User: The target is thioredoxin from Callosobruchus maculatus: MVTPVKGKEELESHLRSAGKKLVVVEFYASWCHTCQKMGQKFEEVKNEFPDVIFLKVDVDENVELSQEYEITNMPTYILFKRNEVVGSFTGNKVETLSKLITQKLLGQN
The starting binder is this nanobody: DVQLQESGGGLVQAGGSLRLSCAASGSISSFEAMGWWRQAPGKEREFVARIESGGKIKLADSVKGRFTISIDSAENTLALQMNRLKPEDTAVYYCFAGGYRFYWGQGTQVTVSS

Advisor: All structures and outcomes discussed here are computed predictions, plausible but unverified by measurement.

User: Does the replacement E32V improve this binder's affinity for the target?

Advisor: No, predicted affinity drops sharply. The binder's E32, in CDR1, rests against target H33 and hydrogen-bonds to its backbone. With valine, no reliable binding pose emerges, perhaps because its nonpolar side chain cannot accept that bond. The starting design remains the template, the best so far and the basis for the next round.

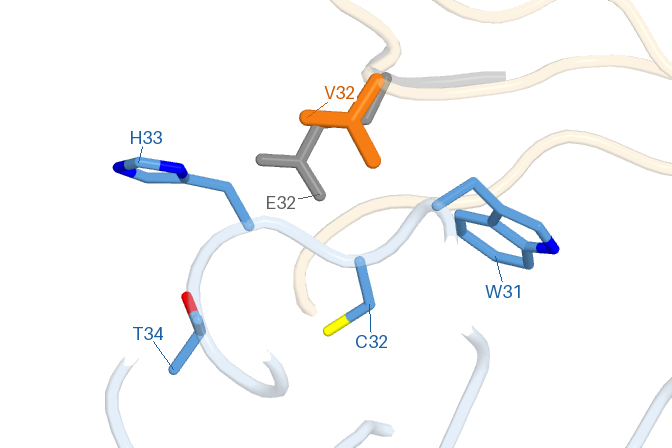
E32V is shown near target W31, C32, H33 and T34, with the old side chain gray, the new one orange and target residues blue. In every panel, a dashed line is a polar contact in that particular model; the text counts only contacts that most of the models share.

User: State whether F102M is favourable or unfavourable for binding.

Advisor: Favourable, by prediction. In CDR3, the binder's F102 lies against target I71, T72 and M74, with a backbone-to-backbone hydrogen bond to T72. Methionine keeps all of these, so the contacts alone don't explain the gain; a flexible chain may fit this largely hydrophobic patch better than a rigid ring. F102M enters the template.

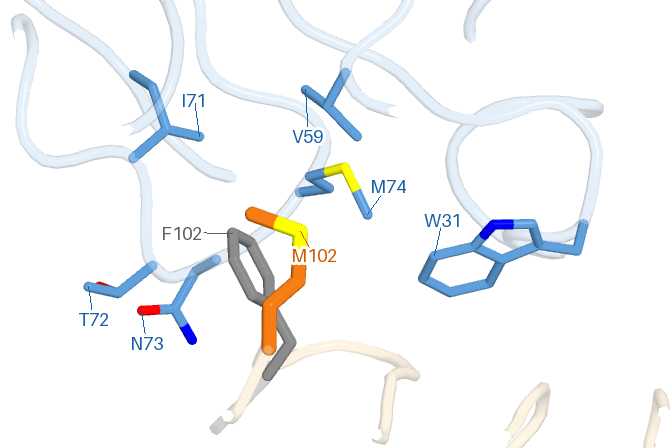
F102M is shown with target I71, T72 and M74.

User: After the E32F replacement, does binding go down?

Advisor: Yes, predicted binding goes down steeply. In the template, E32 touches target W31 and H33 and bonds to the H33 backbone. Phenylalanine leaves the binder without a dependable placement, suggesting that hydrophobic bulk is no substitute for that polar contact. The template keeps E32.

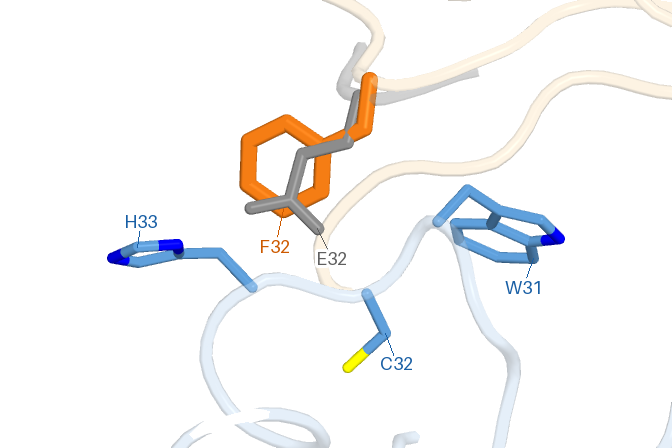
E32F is shown beside target W31, C32 and H33.

User: Answer with up, down, or flat: how does E32D together with G99A affect binding?

Advisor: Up, and by a large predicted margin. The binder's D32 keeps glutamate's contacts and adds a hydrogen bond to the side chain of target H33. In CDR3, G99 only grazes target W31 and M74, while A99 also brushes C32. The shorter acid may sit more precisely, and alanine may steady the loop, but their contributions cannot be separated. Both join the template.

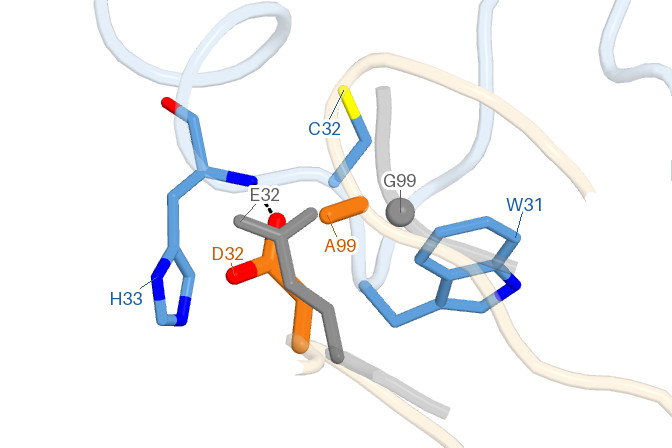
E32D and G99A are shown with target W31, C32 and H33.

User: Would the D32N variant outcompete the template for the target?

Advisor: No, it is predicted to lose heavily. Asparagine still touches target W31 and H33 and bonds to the histidine side chain, but the bond to the H33 backbone disappears. Since the old and new side chains are nearly the same size, the negative charge probably matters: carboxylates pair well with exposed backbone NH groups at the start of a helix. D32 stays.

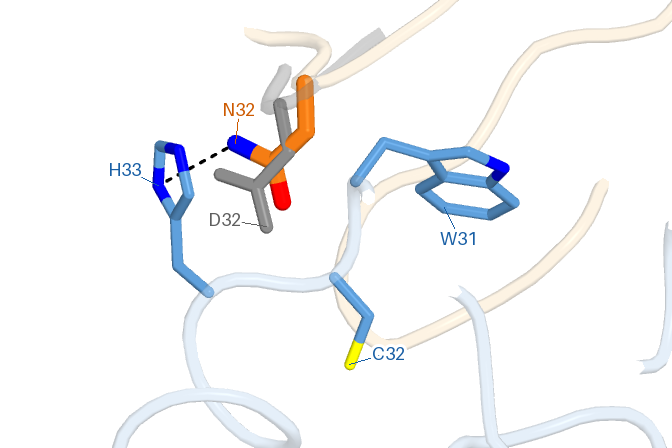
D32N is shown next to target W31, C32 and H33.

User: Does combining D32Y with F96M improve affinity?

Advisor: No, computed affinity falls a long way. The template's D32 hydrogen-bonds to target H33, and its F96, in CDR3, leans on target W31. With both replaced, no convincing complex forms in the prediction. Losing the acid, the ring or both could be responsible, and neither replacement is kept.

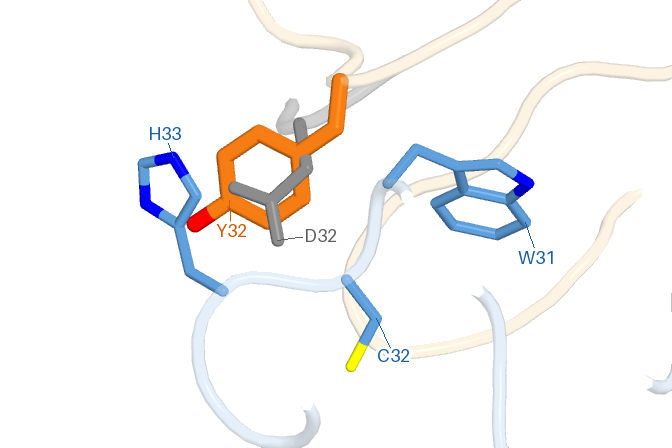
D32Y is shown with target W31, C32 and H33.

User: Is D32S favourable or unfavourable for binding?

Advisor: Strongly unfavourable, as modelled. The variant has no trustworthy pose. Serine is small and polar, but it probably lacks the reach and charge to reproduce aspartate's hydrogen bonds with target H33. The template is unchanged.

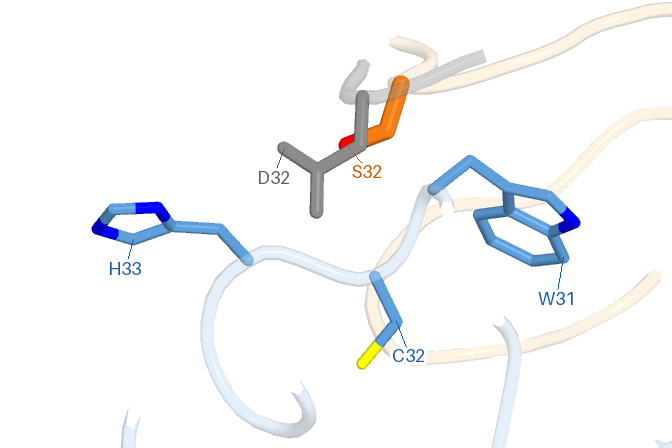
D32S is shown near target W31, C32 and H33.

User: Does binding go down after D32R?

Advisor: Yes, it is expected to go down greatly. Arginine puts a long, positive side chain where a compact acid meets the backbone of target H33, and the binder's position becomes uncertain. This fits the inference that the site prefers a carboxylate, so D32 is retained.

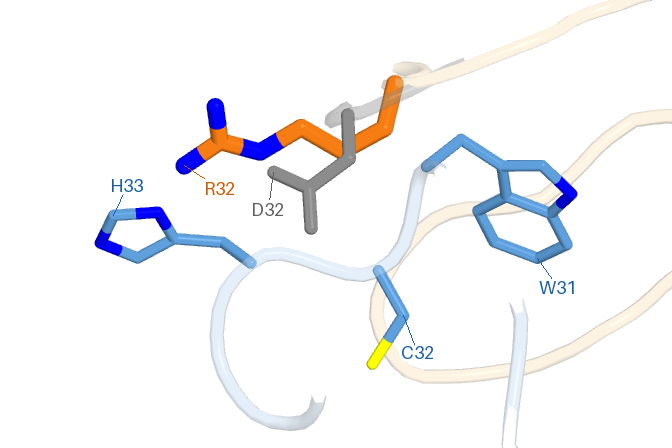
D32R is shown alongside target W31, C32 and H33.

User: Up, down, or flat: how does E52L affect binding?

Advisor: Down, with a large predicted loss. The binder's E52, in CDR2, sits against target W31, and leucine does too, so the contacts don't account for the drop. Glutamate's polarity or its unbranched stem may suit this spot better. The template keeps E52.

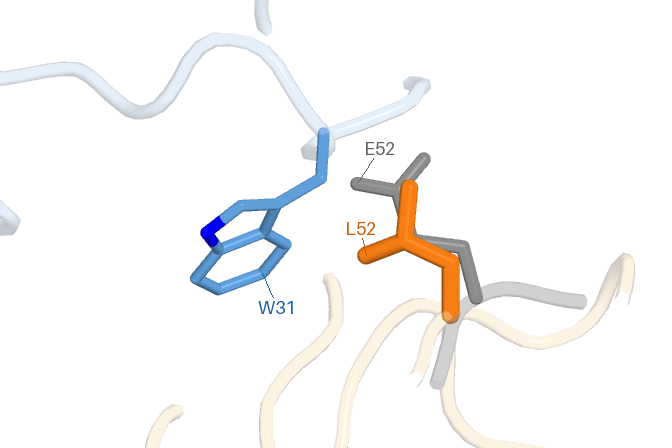
E52L is shown with target W31.

User: Would R50Q outcompete the template?

Advisor: Plausibly not; they look evenly matched in the prediction. The binder's R50, in CDR2, touches target W31 and forms a salt bridge with target D60. Glutamine keeps the tryptophan contact and gives up the bridge, while binder D32 gains a contact with target C32. The bridge thus seems dispensable, or its loss is offset. Without a gain, R50 stays.

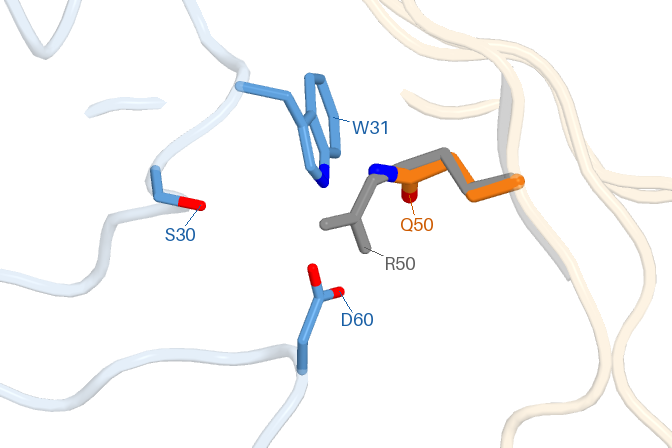
R50Q is shown near target S30, W31 and D60.

User: Does G98P together with A99M improve affinity?

Advisor: No, predicted affinity drops severely. In the template's CDR3, G98 skims target W31, and A99 lightly meets target W31, C32 and M74. The variant cannot be placed with confidence. Proline may distort the loop, or methionine may crowd the interface, but this round cannot tell which. Both are discarded.

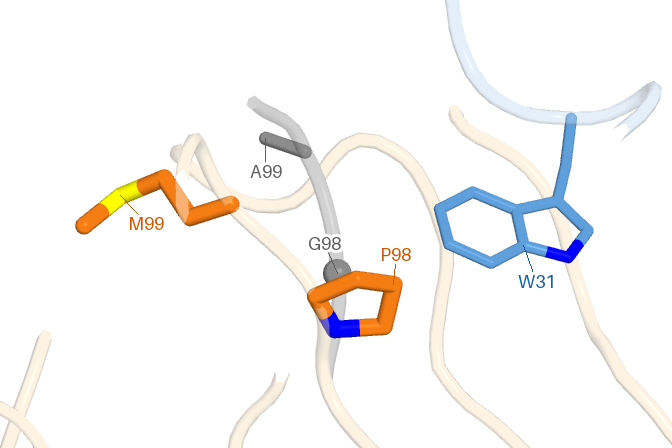
G98P and A99M are shown beside target W31.

User: State whether F96M alone is favourable or unfavourable.

Advisor: Unfavourable, by a wide computed margin. Methionine still reaches target W31, but binder W37 loses its contact with target V63, and binder M102 no longer nestles against target T72. The phenylalanine ring may both suit the tryptophan and hold the binder at an angle that supports those other contacts. F96 remains.

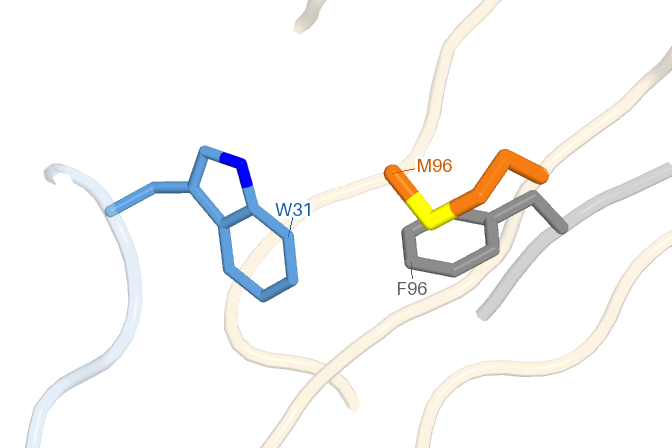
F96M is shown next to target W31.

User: After A33P and R50Y together, does binding go down?

Advisor: Yes, modelled binding goes far down. The template's A33, in CDR1, and R50 both touch target W31, with R50 also pairing with target D60. The variant has no well-defined pose. Glutamine at binder position 50 is tolerated without the salt bridge, so tyrosine's bulk or proline's backbone constraint seems a likelier cause, though neither is isolated. The template takes neither.

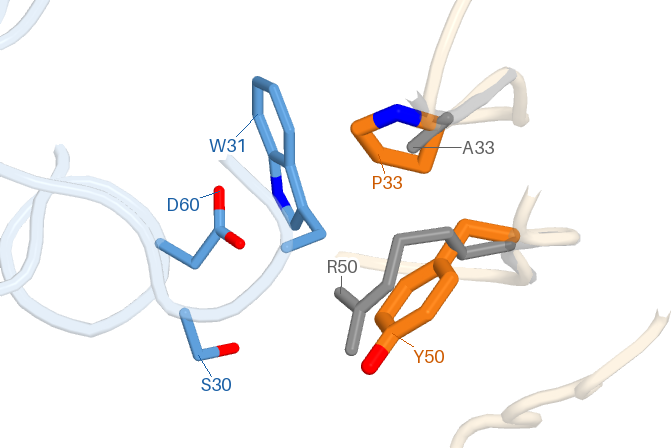
A33P and R50Y are shown near target S30, W31 and D60, with the variant laid onto the template's pose.

User: Up, down, or flat for M102N?

Advisor: Down, according to the prediction. The template's M102 lies among target W31, I71, T72 and M74. Asparagine preserves only the contact and backbone hydrogen bond with T72. A short, polar side chain apparently cannot cover the hydrophobic patch that methionine and phenylalanine both reach. M102 is kept.

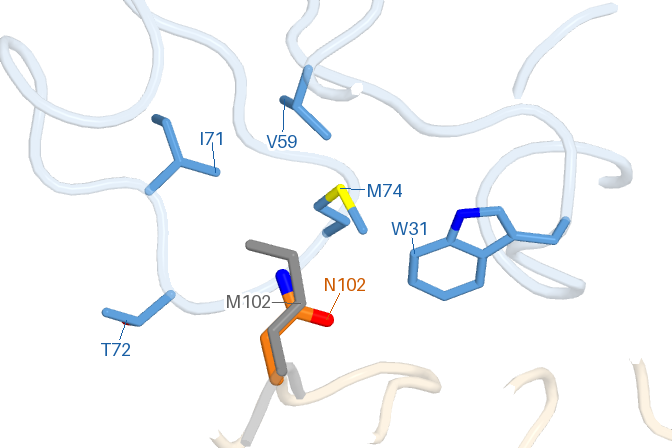
M102N is shown with target W31, I71, T72 and M74.

User: Would the Y100M variant outcompete the template?

Advisor: Yes, it is predicted to. The binder's Y100, in CDR3, rests on target N73 and T90. Methionine instead meets target T34 and G91, preserving the backbone hydrogen bond with target M74, and binder D32 gains a contact with target C32. The flexible chain may settle into a spot that the ring cannot use. Y100M joins the template.

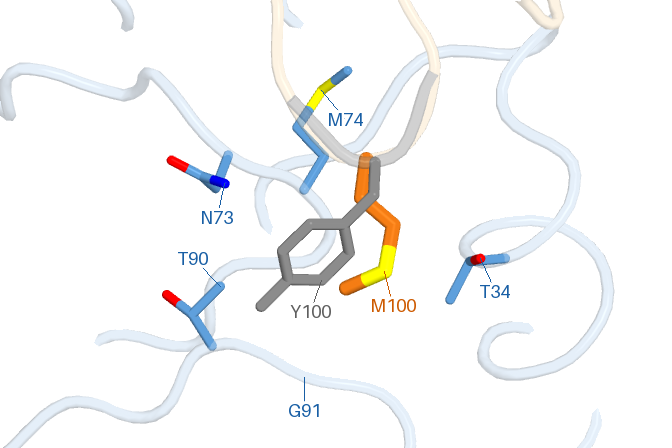
Y100M is shown among target T34, N73, M74, T90 and G91.

User: Does K56A improve affinity for the target?

Advisor: No, predicted affinity is about steady. Neither lysine nor alanine at this CDR2 position makes a lasting contact with the target, which probably explains why removing the charge matters little. The template retains K56.

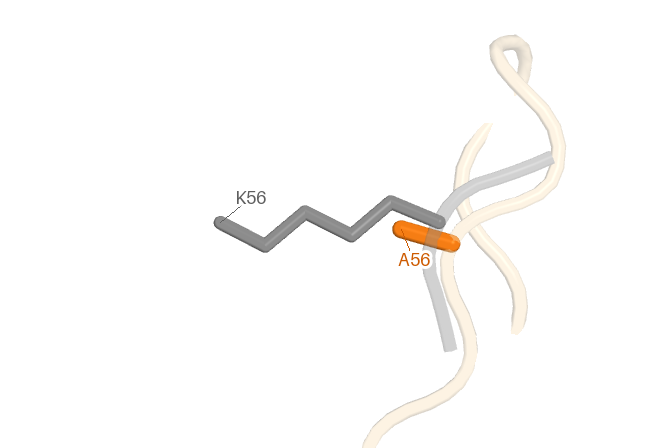
K56A is shown with no target residue close enough to be drawn.

User: Is E52R combined with M102F favourable or unfavourable?

Advisor: Very unfavourable, in the prediction. The template's E52 touches target W31, and its M102 covers the patch around target I71 and M74; the variant has no reliable pose. Phenylalanine at 102 is compatible with a pose in the starting design, so suspicion falls on the charge reversal at 52, although its effect is not isolated. Neither is carried forward.

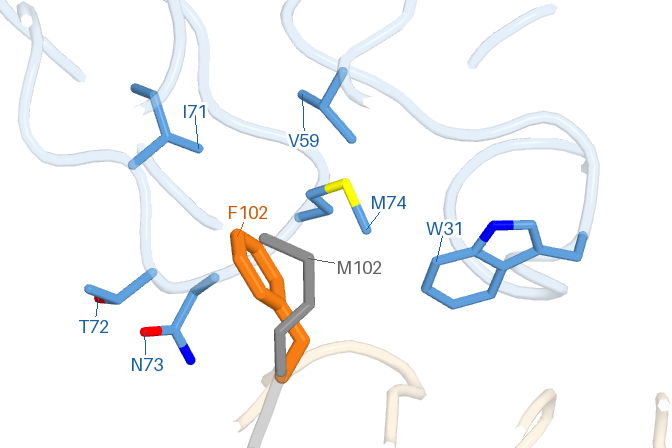
M102F is shown near target W31, I71, T72 and M74.

User: After S53D, does binding go down?

Advisor: No, it is expected to stay roughly level. The binder's S53, in CDR2, hydrogen-bonds to target H33, whereas aspartate simply rests against it. That bond may contribute little, or the new contact may compensate. S53 stays.

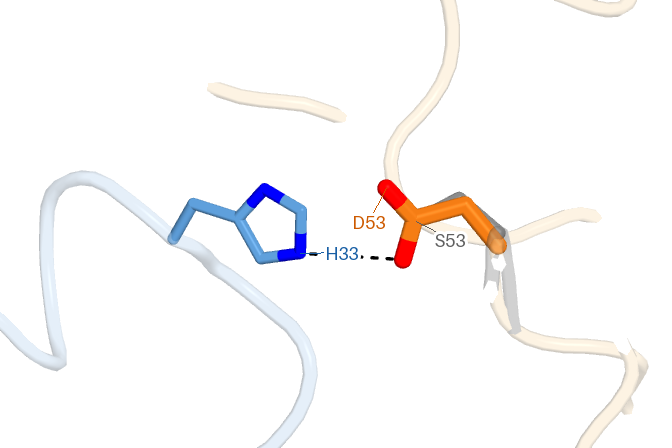
S53D is shown beside target H33.

User: Which design is best overall, and what does this target want from a binder?

Advisor: The best carries E32D, G99A, Y100M and F102M, and is predicted to bind far better than the start, with a confidently modelled interface: DVQLQESGGGLVQAGGSLRLSCAASGSISSFDAMGWWRQAPGKEREFVARIESGGKIKLADSVKGRFTISIDSAENTLALQMNRLKPEDTAVYYCFAGAMRMYWGQGTQVTVSS

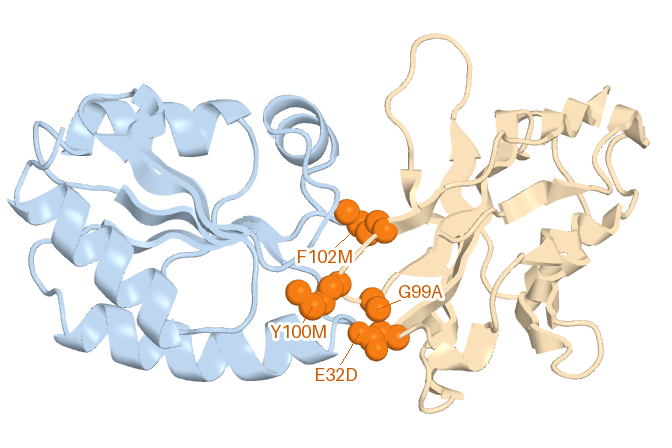
The whole final complex is shown with the target pale blue, the binder pale orange and side chains that differ from the start as orange spheres.

The predictions favour a binder that surrounds target W31, offers an acid to target H33 and pairs its CDR3 backbone with target T72 and M74. At binder position 32 they favour aspartate, adopted together with alanine at 99. They prefer methionine to the original aromatic rings at 100, against target T34 and G91, and at 102, against target W31, I71 and M74. Beside target W31, however, they favour keeping phenylalanine at 96 and glutamate at 52. The binder's framework adds contacts through W37 and E44 around target V63, though their importance is untested.

The replacements to avoid, by these predictions, are neutral or positive residues at binder position 32, leucine at 52, methionine at 96 and a short polar residue such as asparagine at 102. Proline at 33 or 98, tyrosine at 50, arginine at 52 and methionine at 99 are suspect, but only from paired replacements. There appears to be room for variation at 50, 53 and 56, where glutamine, aspartate and alanine respectively leave predicted binding about the same.